# Designing a nanobody against a Spiribacter DUF6641 family protein

The target, a DUF6641 family protein from Spiribacter (possibly one domain of it): MAVLNTLTFAKYSIPNNAGPVTKRRNKLLAKIDEQILLATDATYTPTKRVRTTGDDGNTRVIEKPKRVKRWWSVQTDGKVLLTVRYGARAIEFQKDKDAIEVENVDALPAMLQTVRHAVAEGELDELLAKYAEYGRSVRKRTK

The starting nanobody, numbered sequentially along the chain: DVQLVESGGGLVQPGGSLRLSCAASESISNFLILAWYRQGPGEQRELVAVIFLKGFANYADSVKGRFTISRDNAKNMVYLLMSNLRPEDTAVYYCNRVGFSPWGQGTQVTVSS

All structures and binding outcomes here came from computation, and none was measured.

## 1. N58->D

The first design carried N58->D in the nanobody's CDR2 and was predicted to bind better. Asparagine had rested against T114, on a target helix, and formed a hydrogen bond with it. Aspartate did the same, so the contacts alone did not explain the gain. The two side chains are nearly identical in shape, and the charged one may be a better acceptor for a threonine hydroxyl. D58 was carried forward.

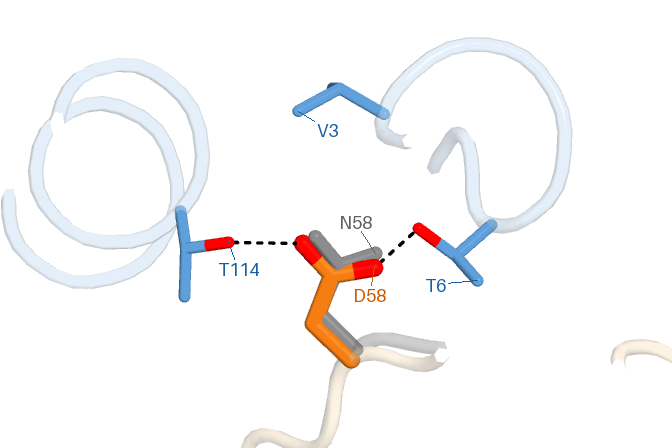
N58->D with target residues V3, T6 and T114, showing the old side chain in gray, the new one in orange and the target's residues in blue. These views use one predicted model apiece and draw its polar contacts as dashes; the discussion ignores those that don't recur across predictions.

## 2. L32->F and F52->I

Pairing L32->F in CDR1 with F52->I in CDR2 made predicted binding far weaker than for the best design so far. L32 had nestled against the target's F93 and L124, with a backbone-to-backbone hydrogen bond to F93. F52 had lain across the target's T114, A118 and E123. After the swaps, the nanobody could not be placed on the target with confidence. A ring may have crowded the leucine's space, or isoleucine may have covered the helical surface poorly, but the two effects could not be separated. Both swaps were dropped.

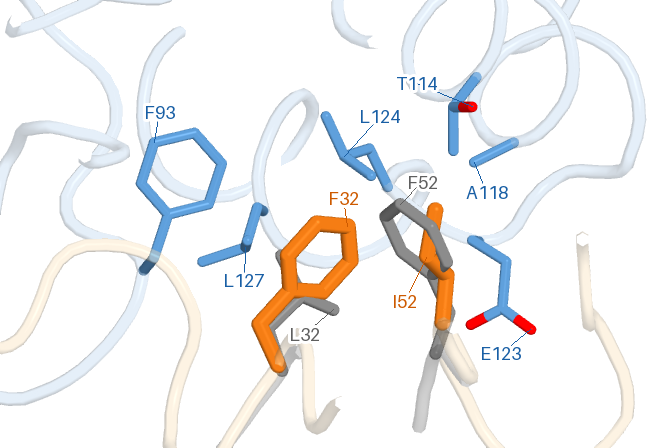
L32->F and F52->I laid onto the earlier design's pose, with target residues F93, T114, A118, E123, L124 and L127.

## 3. F31->R

With F31->R in CDR1, the design was predicted to bind much worse. The phenylalanine had leaned on Q94 in a target loop, whereas the arginine version had no reliable modelled arrangement. One possible reason is charge: the nanobody's R97 already contacted Q94 and sat near the target's K97, so another positive group may have been unwelcome. F31 stayed.

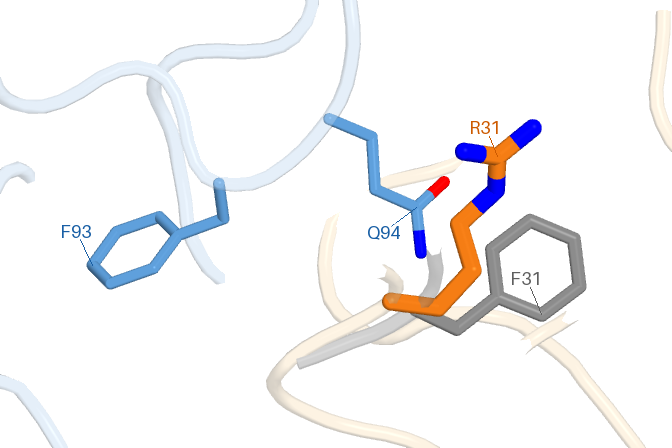
F31->R beside target residues F93 and Q94.

## 4. I33->L

The CDR1 swap I33->L was disfavored by the calculation. Isoleucine had bridged the target's F93, in a loop, and I100, on a strand. Leucine still met F93 but lost I100. These side chains have the same size and similar hydrophobicity, which suggests that shape mattered: isoleucine branches closer to the backbone and apparently put its carbons where they could reach both partners. I33 was retained.

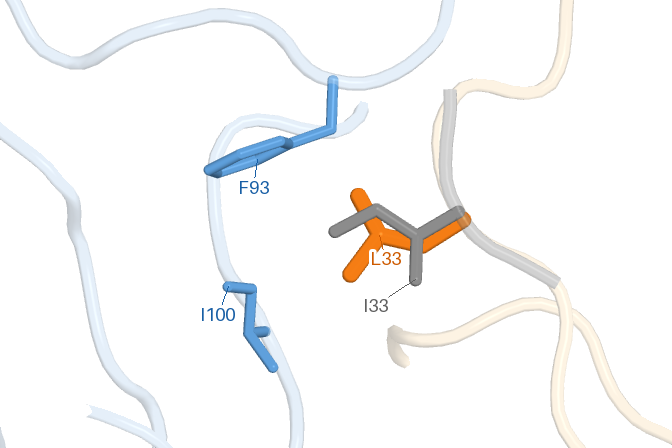
I33->L with target residues F93 and I100.

## 5. F56->N

Predicted binding fell sharply with F56->N in CDR2. The phenylalanine had spread over the target's H117, A118, E121 and E123, while its backbone hydrogen-bonded to E123. With asparagine, the calculation did not settle on a convincing complex. Even charged residues such as glutamate have carbon stems that a ring can cover, and a small polar amide probably could not replace that broad contact. The swap was discarded.

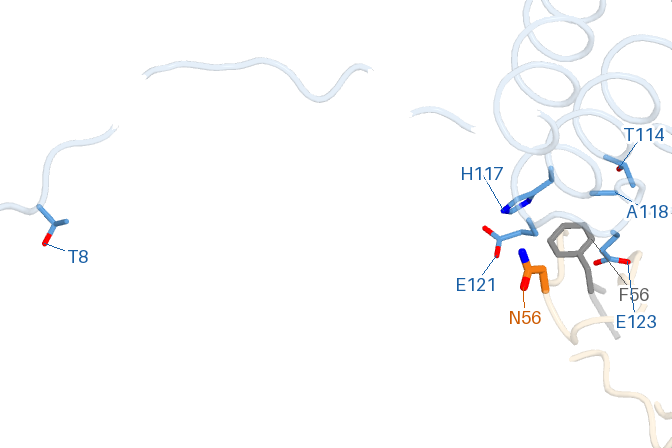
F56->N among target residues T8, T114, H117, A118, E121 and E123.

## 6. I33->Y and G99->W

This design combined I33->Y in CDR1 with G99->W in CDR3, and the calculation strongly disfavored it. Tyrosine gave up the isoleucine's contacts with the target's F93 and I100 and only grazed M111. Tryptophan settled against the target's I100 and E101, where glycine had merely brushed A99 and E101.

Elsewhere, the nanobody's L32 lost its backbone hydrogen bond with F93 and its contact with L124, and R97 no longer lay against the target's Q94. The added bulk may have pushed the loops out of position, although neither ring could be blamed individually. Neither was kept.

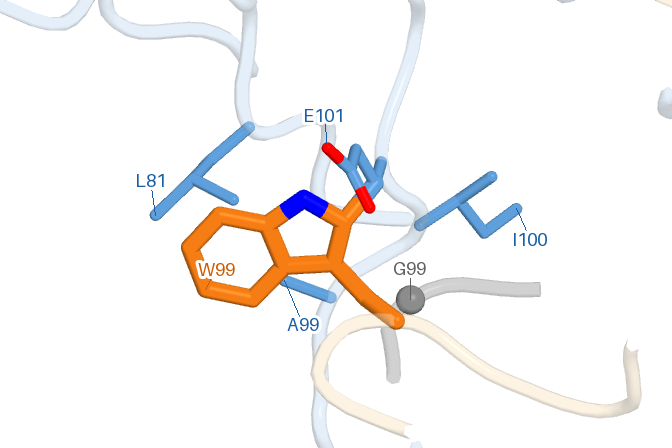
G99->W with target residues L81, A99, I100 and E101.

## 7. K54->R and S101->T

K54->R in CDR2, together with S101->T in CDR3, gave much weaker predicted binding. Arginine preserved the lysine's salt bridge with the target's E126, its contact with E123 and its backbone hydrogen bond to E123. It lost the hydrogen bond to the backbone of the target's G122, perhaps because its flat, wide tip fitted differently from lysine's compact amine.

Threonine lightly touched the target's E101, where serine had made no lasting contact, and the nanobody's I33 came away from the target's I100. Either swap could have been responsible for the decline, and both were set aside.

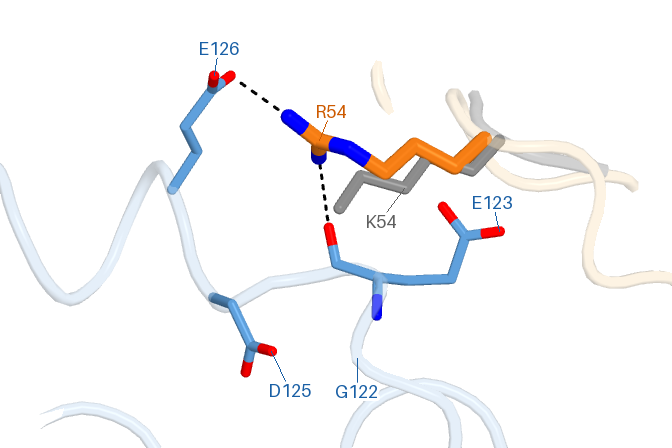
K54->R with target residues G122, E123, D125 and E126.

## 8. F31->L and G55->Y

A design with F31->L in CDR1 and G55->Y in CDR2 was predicted to bind far worse. F31 had contacted the target's Q94, and G55 had made a backbone hydrogen bond to E123. No trustworthy placement emerged for the new design. Leucine offers less surface than phenylalanine, while tyrosine adds a large ring where there had been no side chain, but this pair could not reveal which mattered. The best design so far was unchanged.

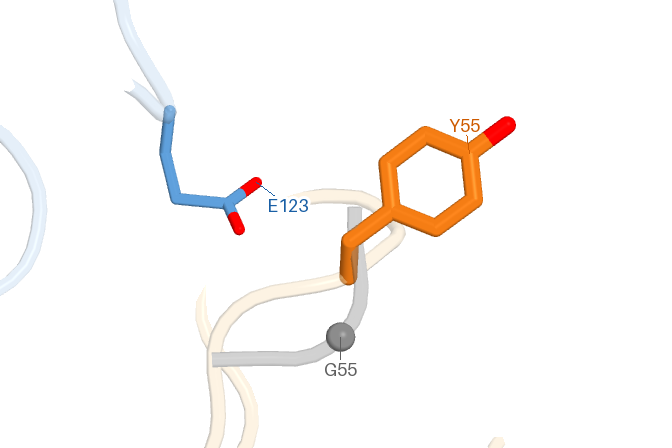
G55->Y beside target residue E123.

## 9. N30->V

After N30->V in CDR1, predicted binding was about the same. Asparagine and valine both just skimmed the target's F93 and Q94. Since a polar amide and a small hydrophobic group performed alike, this position probably lay at the rim of the interface and contributed little. N30 remained in place.

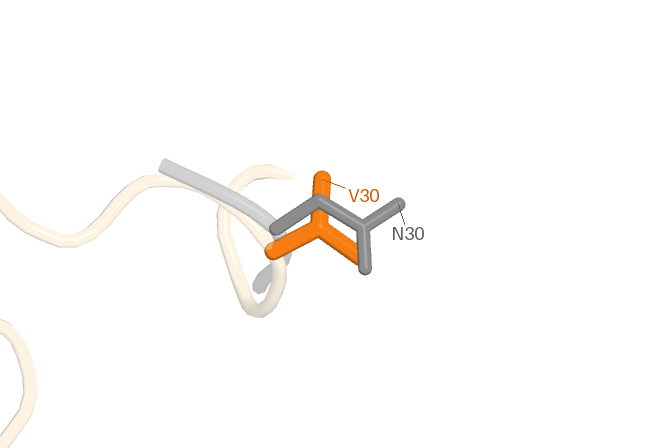
N30->V, with no target residue close enough to be drawn.

## 10. F31->M and V98->M

The swaps F31->M in CDR1 and V98->M in CDR3 were jointly favored by the calculation. M31 maintained the contact that phenylalanine had made with the target's Q94. At position 98, valine had met only the target's I100. Methionine kept that contact, extended to M111 and formed a backbone-to-backbone hydrogen bond with E101 on the target strand. The nanobody's F100 also gained contact with the target's A99.

A long, flexible, nonpolar side chain plausibly suited the space between I100 and M111. The new contacts clustered in CDR3, but neither swap was tested alone, so the credit belonged to the pair. Both methionines joined D58 in the best design so far.

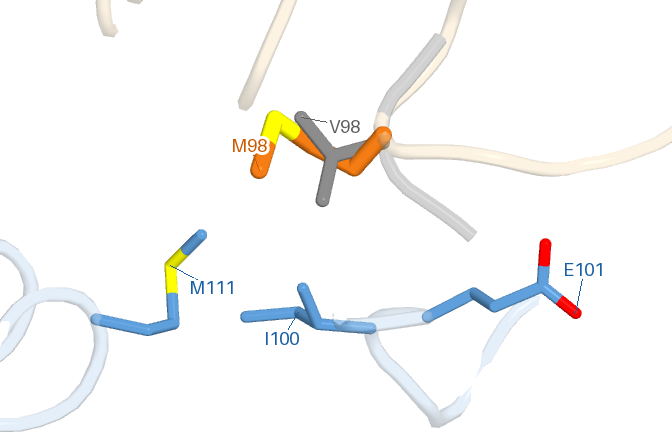
V98->M with target residues I100, E101 and M111.

## 11. G55->R

G55->R in CDR2 weakened predicted binding. Arginine kept the glycine's backbone hydrogen bond to the target's E123 but formed no salt bridge with it. Farther away, the nanobody's L32 lost its backbone hydrogen bond with the target's F93. The nanobody's R97 also moved away from the like-charged K97 of the target, though any relief was evidently insufficient. Glycine can adopt backbone angles that strain other residues, so a side chain here may have distorted the loop and shifted the nanobody. G55 was kept.

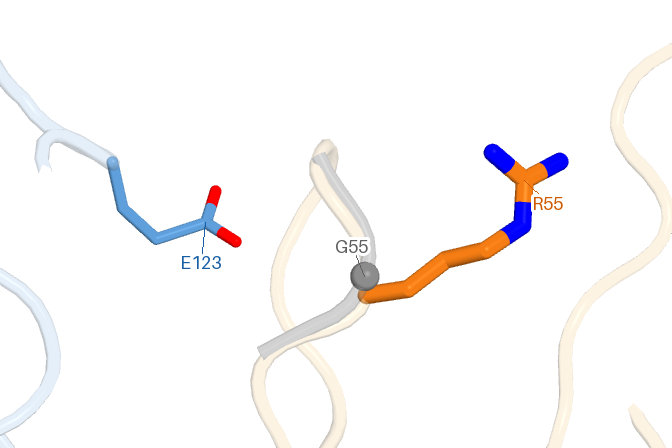
G55->R next to target residue E123.

## 12. G55->Y

On its own, G55->Y was heavily disfavored by the calculation. Where glycine had hydrogen-bonded through its backbone to the target's E123, tyrosine left the whole binding arrangement uncertain. This swap could therefore have accounted for the result of design 8, leaving the effect of F31->L unknown. Together with the arginine result, it suggested that this part of CDR2 needed glycine's flexibility or its small size. Glycine again stayed.

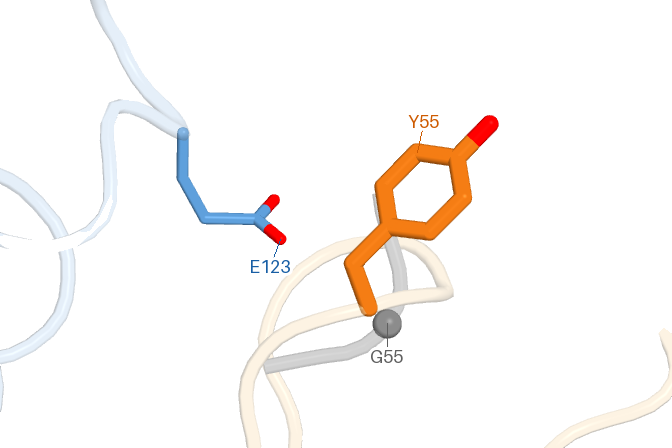
G55->Y and the target's E123.

## 13. D58->Y

The design carrying D58->Y in CDR2 was predicted to bind much worse. Tyrosine lay against the target's A110 and T114 but lacked the aspartate's hydrogen bond to T114. The backbone hydrogen bonds from the nanobody's L32 to the target's F93, and from M98 to E101, also disappeared, as did the close approach of R97 to the target's K97. Asparagine and aspartate had both bonded to T114, so the site seemed to suit a short polar group, with a large ring perhaps displacing the nanobody. D58 was retained.

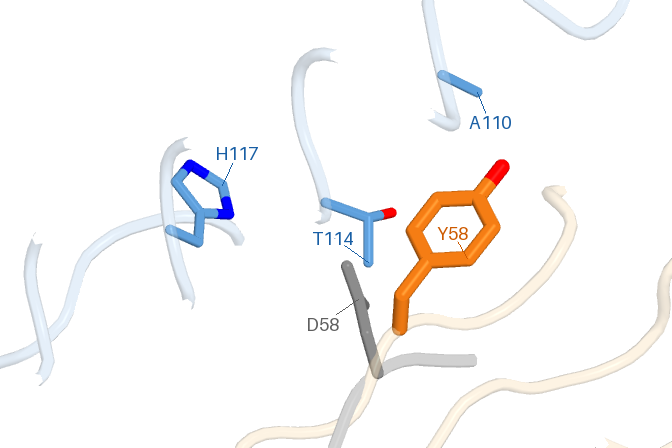
D58->Y with target residues A110, T114 and H117.

## 14. F52->Y

With F52->Y in CDR2, predicted binding became far weaker. Phenylalanine had fitted against the target's T114, A118 and E123, but the tyrosine version yielded no dependable model of the complex. The only addition was a hydroxyl at the tip of the ring. It may have collided with the target, or been buried without a hydrogen-bonding partner. The swap was not adopted.

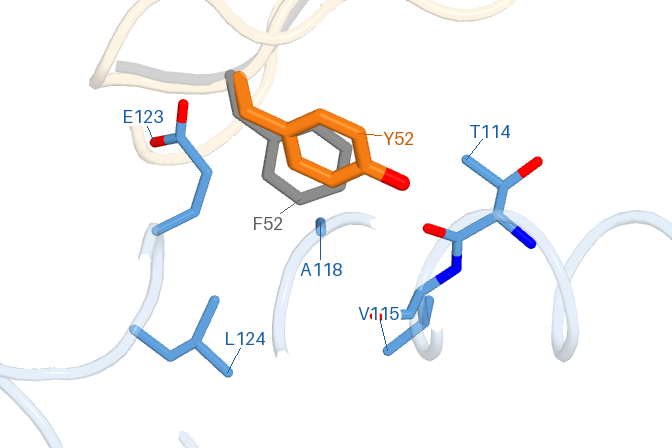
F52->Y laid onto the earlier design's pose, with target residues T114, V115, A118, E123 and L124.

## 15. F100->Y

With F100->Y in CDR3, predicted binding became stronger. Tyrosine preserved the ring's contacts with K97 and A99 in a target loop and added hydrogen bonds to the backbone of the target's D98 and A99. This was the same chemical change as at position 52, but here the loop's backbone apparently offered partners for the hydroxyl. Y100 was carried into the best design so far.

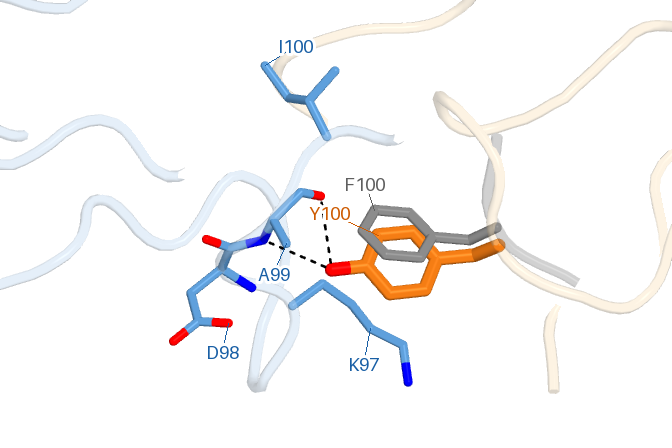
F100->Y with target residues K97, D98, A99 and I100.

## 16. Y100->L

Y100->L at the same CDR3 position was predicted to bind worse. Leucine still touched the target's K97, but lost the contact with A99 and the hydrogen bonds to the backbone of D98 and A99. The three residues tried here suggested a division of labor, in which an aromatic ring spanned the target loop and a hydroxyl fastened to its backbone. Y100 stayed.

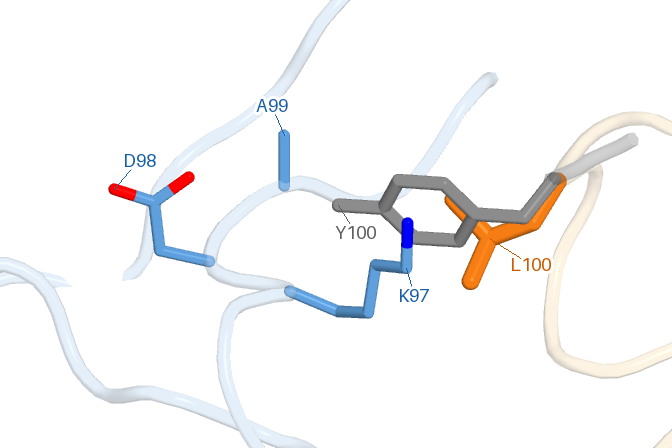
Y100->L beside target residues K97, D98 and A99.

## 17. F52->Y

F52->Y in CDR2, now alongside Y100, was strongly disfavored by the calculation. In the best design so far, F52 contacted the target's L124 as well as T114, A118 and E123. Tyrosine once more left the nanobody without a credible placement. The repeated result supported the idea of a snug site with no room or partner for a hydroxyl, and F52 was kept.

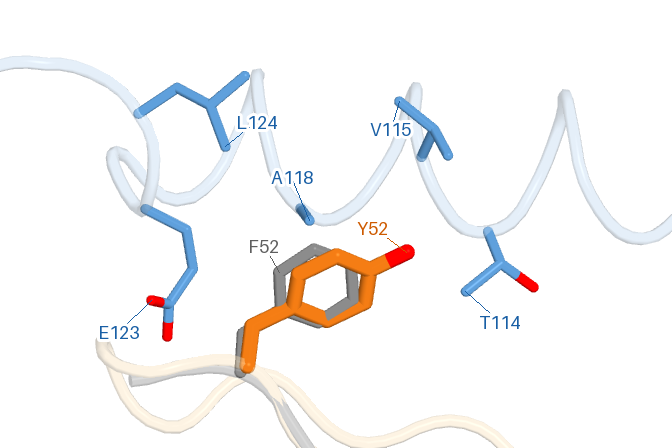
F52->Y superimposed on the earlier design's pose, among target residues T114, V115, A118, E123 and L124.

## The final design

The best overall was design 15, which carried F31->M, N58->D, V98->M and F100->Y. It was predicted to bind far better than the starting nanobody, and its interface was modelled with confidence.

Its sequence: DVQLVESGGGLVQPGGSLRLSCAASESISNMLILAWYRQGPGEQRELVAVIFLKGFADYADSVKGRFTISRDNAKNMVYLLMSNLRPEDTAVYYCNRMGYSPWGQGTQVTVSS

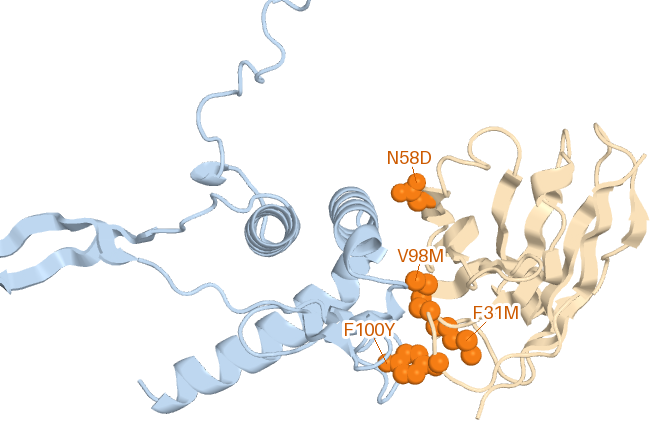
The whole final complex, with the target in pale blue, the nanobody in pale orange and the side chains that differ from the start as orange spheres.

## What this target wants from a binder

Along the target's helical surface from T114 to E126, the predictions favored phenylalanines at CDR2 positions 52 and 56, glycine at 55 and a short polar residue at 58, preferably aspartate. The backbone of nanobody residues 53 to 56 hydrogen-bonded to the target's E123, while K54 reached G122 and E126.

Around the target's F93, I100 and L124, the favored design used the aliphatic side chains of L32 and I33, with M31 and R97 meeting the target's Q94. In CDR3, the predictions favored methionine at 98, tested only together with M31, to span the target's I100 and M111. They also favored tyrosine at 100, to cover the target's K97 and A99 and bond to the loop backbone.

The calculation disfavored arginine at 31, leucine at 33 or 100, tyrosine at 52 or 58, asparagine at 56, and large side chains at 55. Even conservative swaps could cost predicted binding, and the same added hydroxyl was favored where it found hydrogen-bonding partners and disfavored in the apparently snug site around position 52.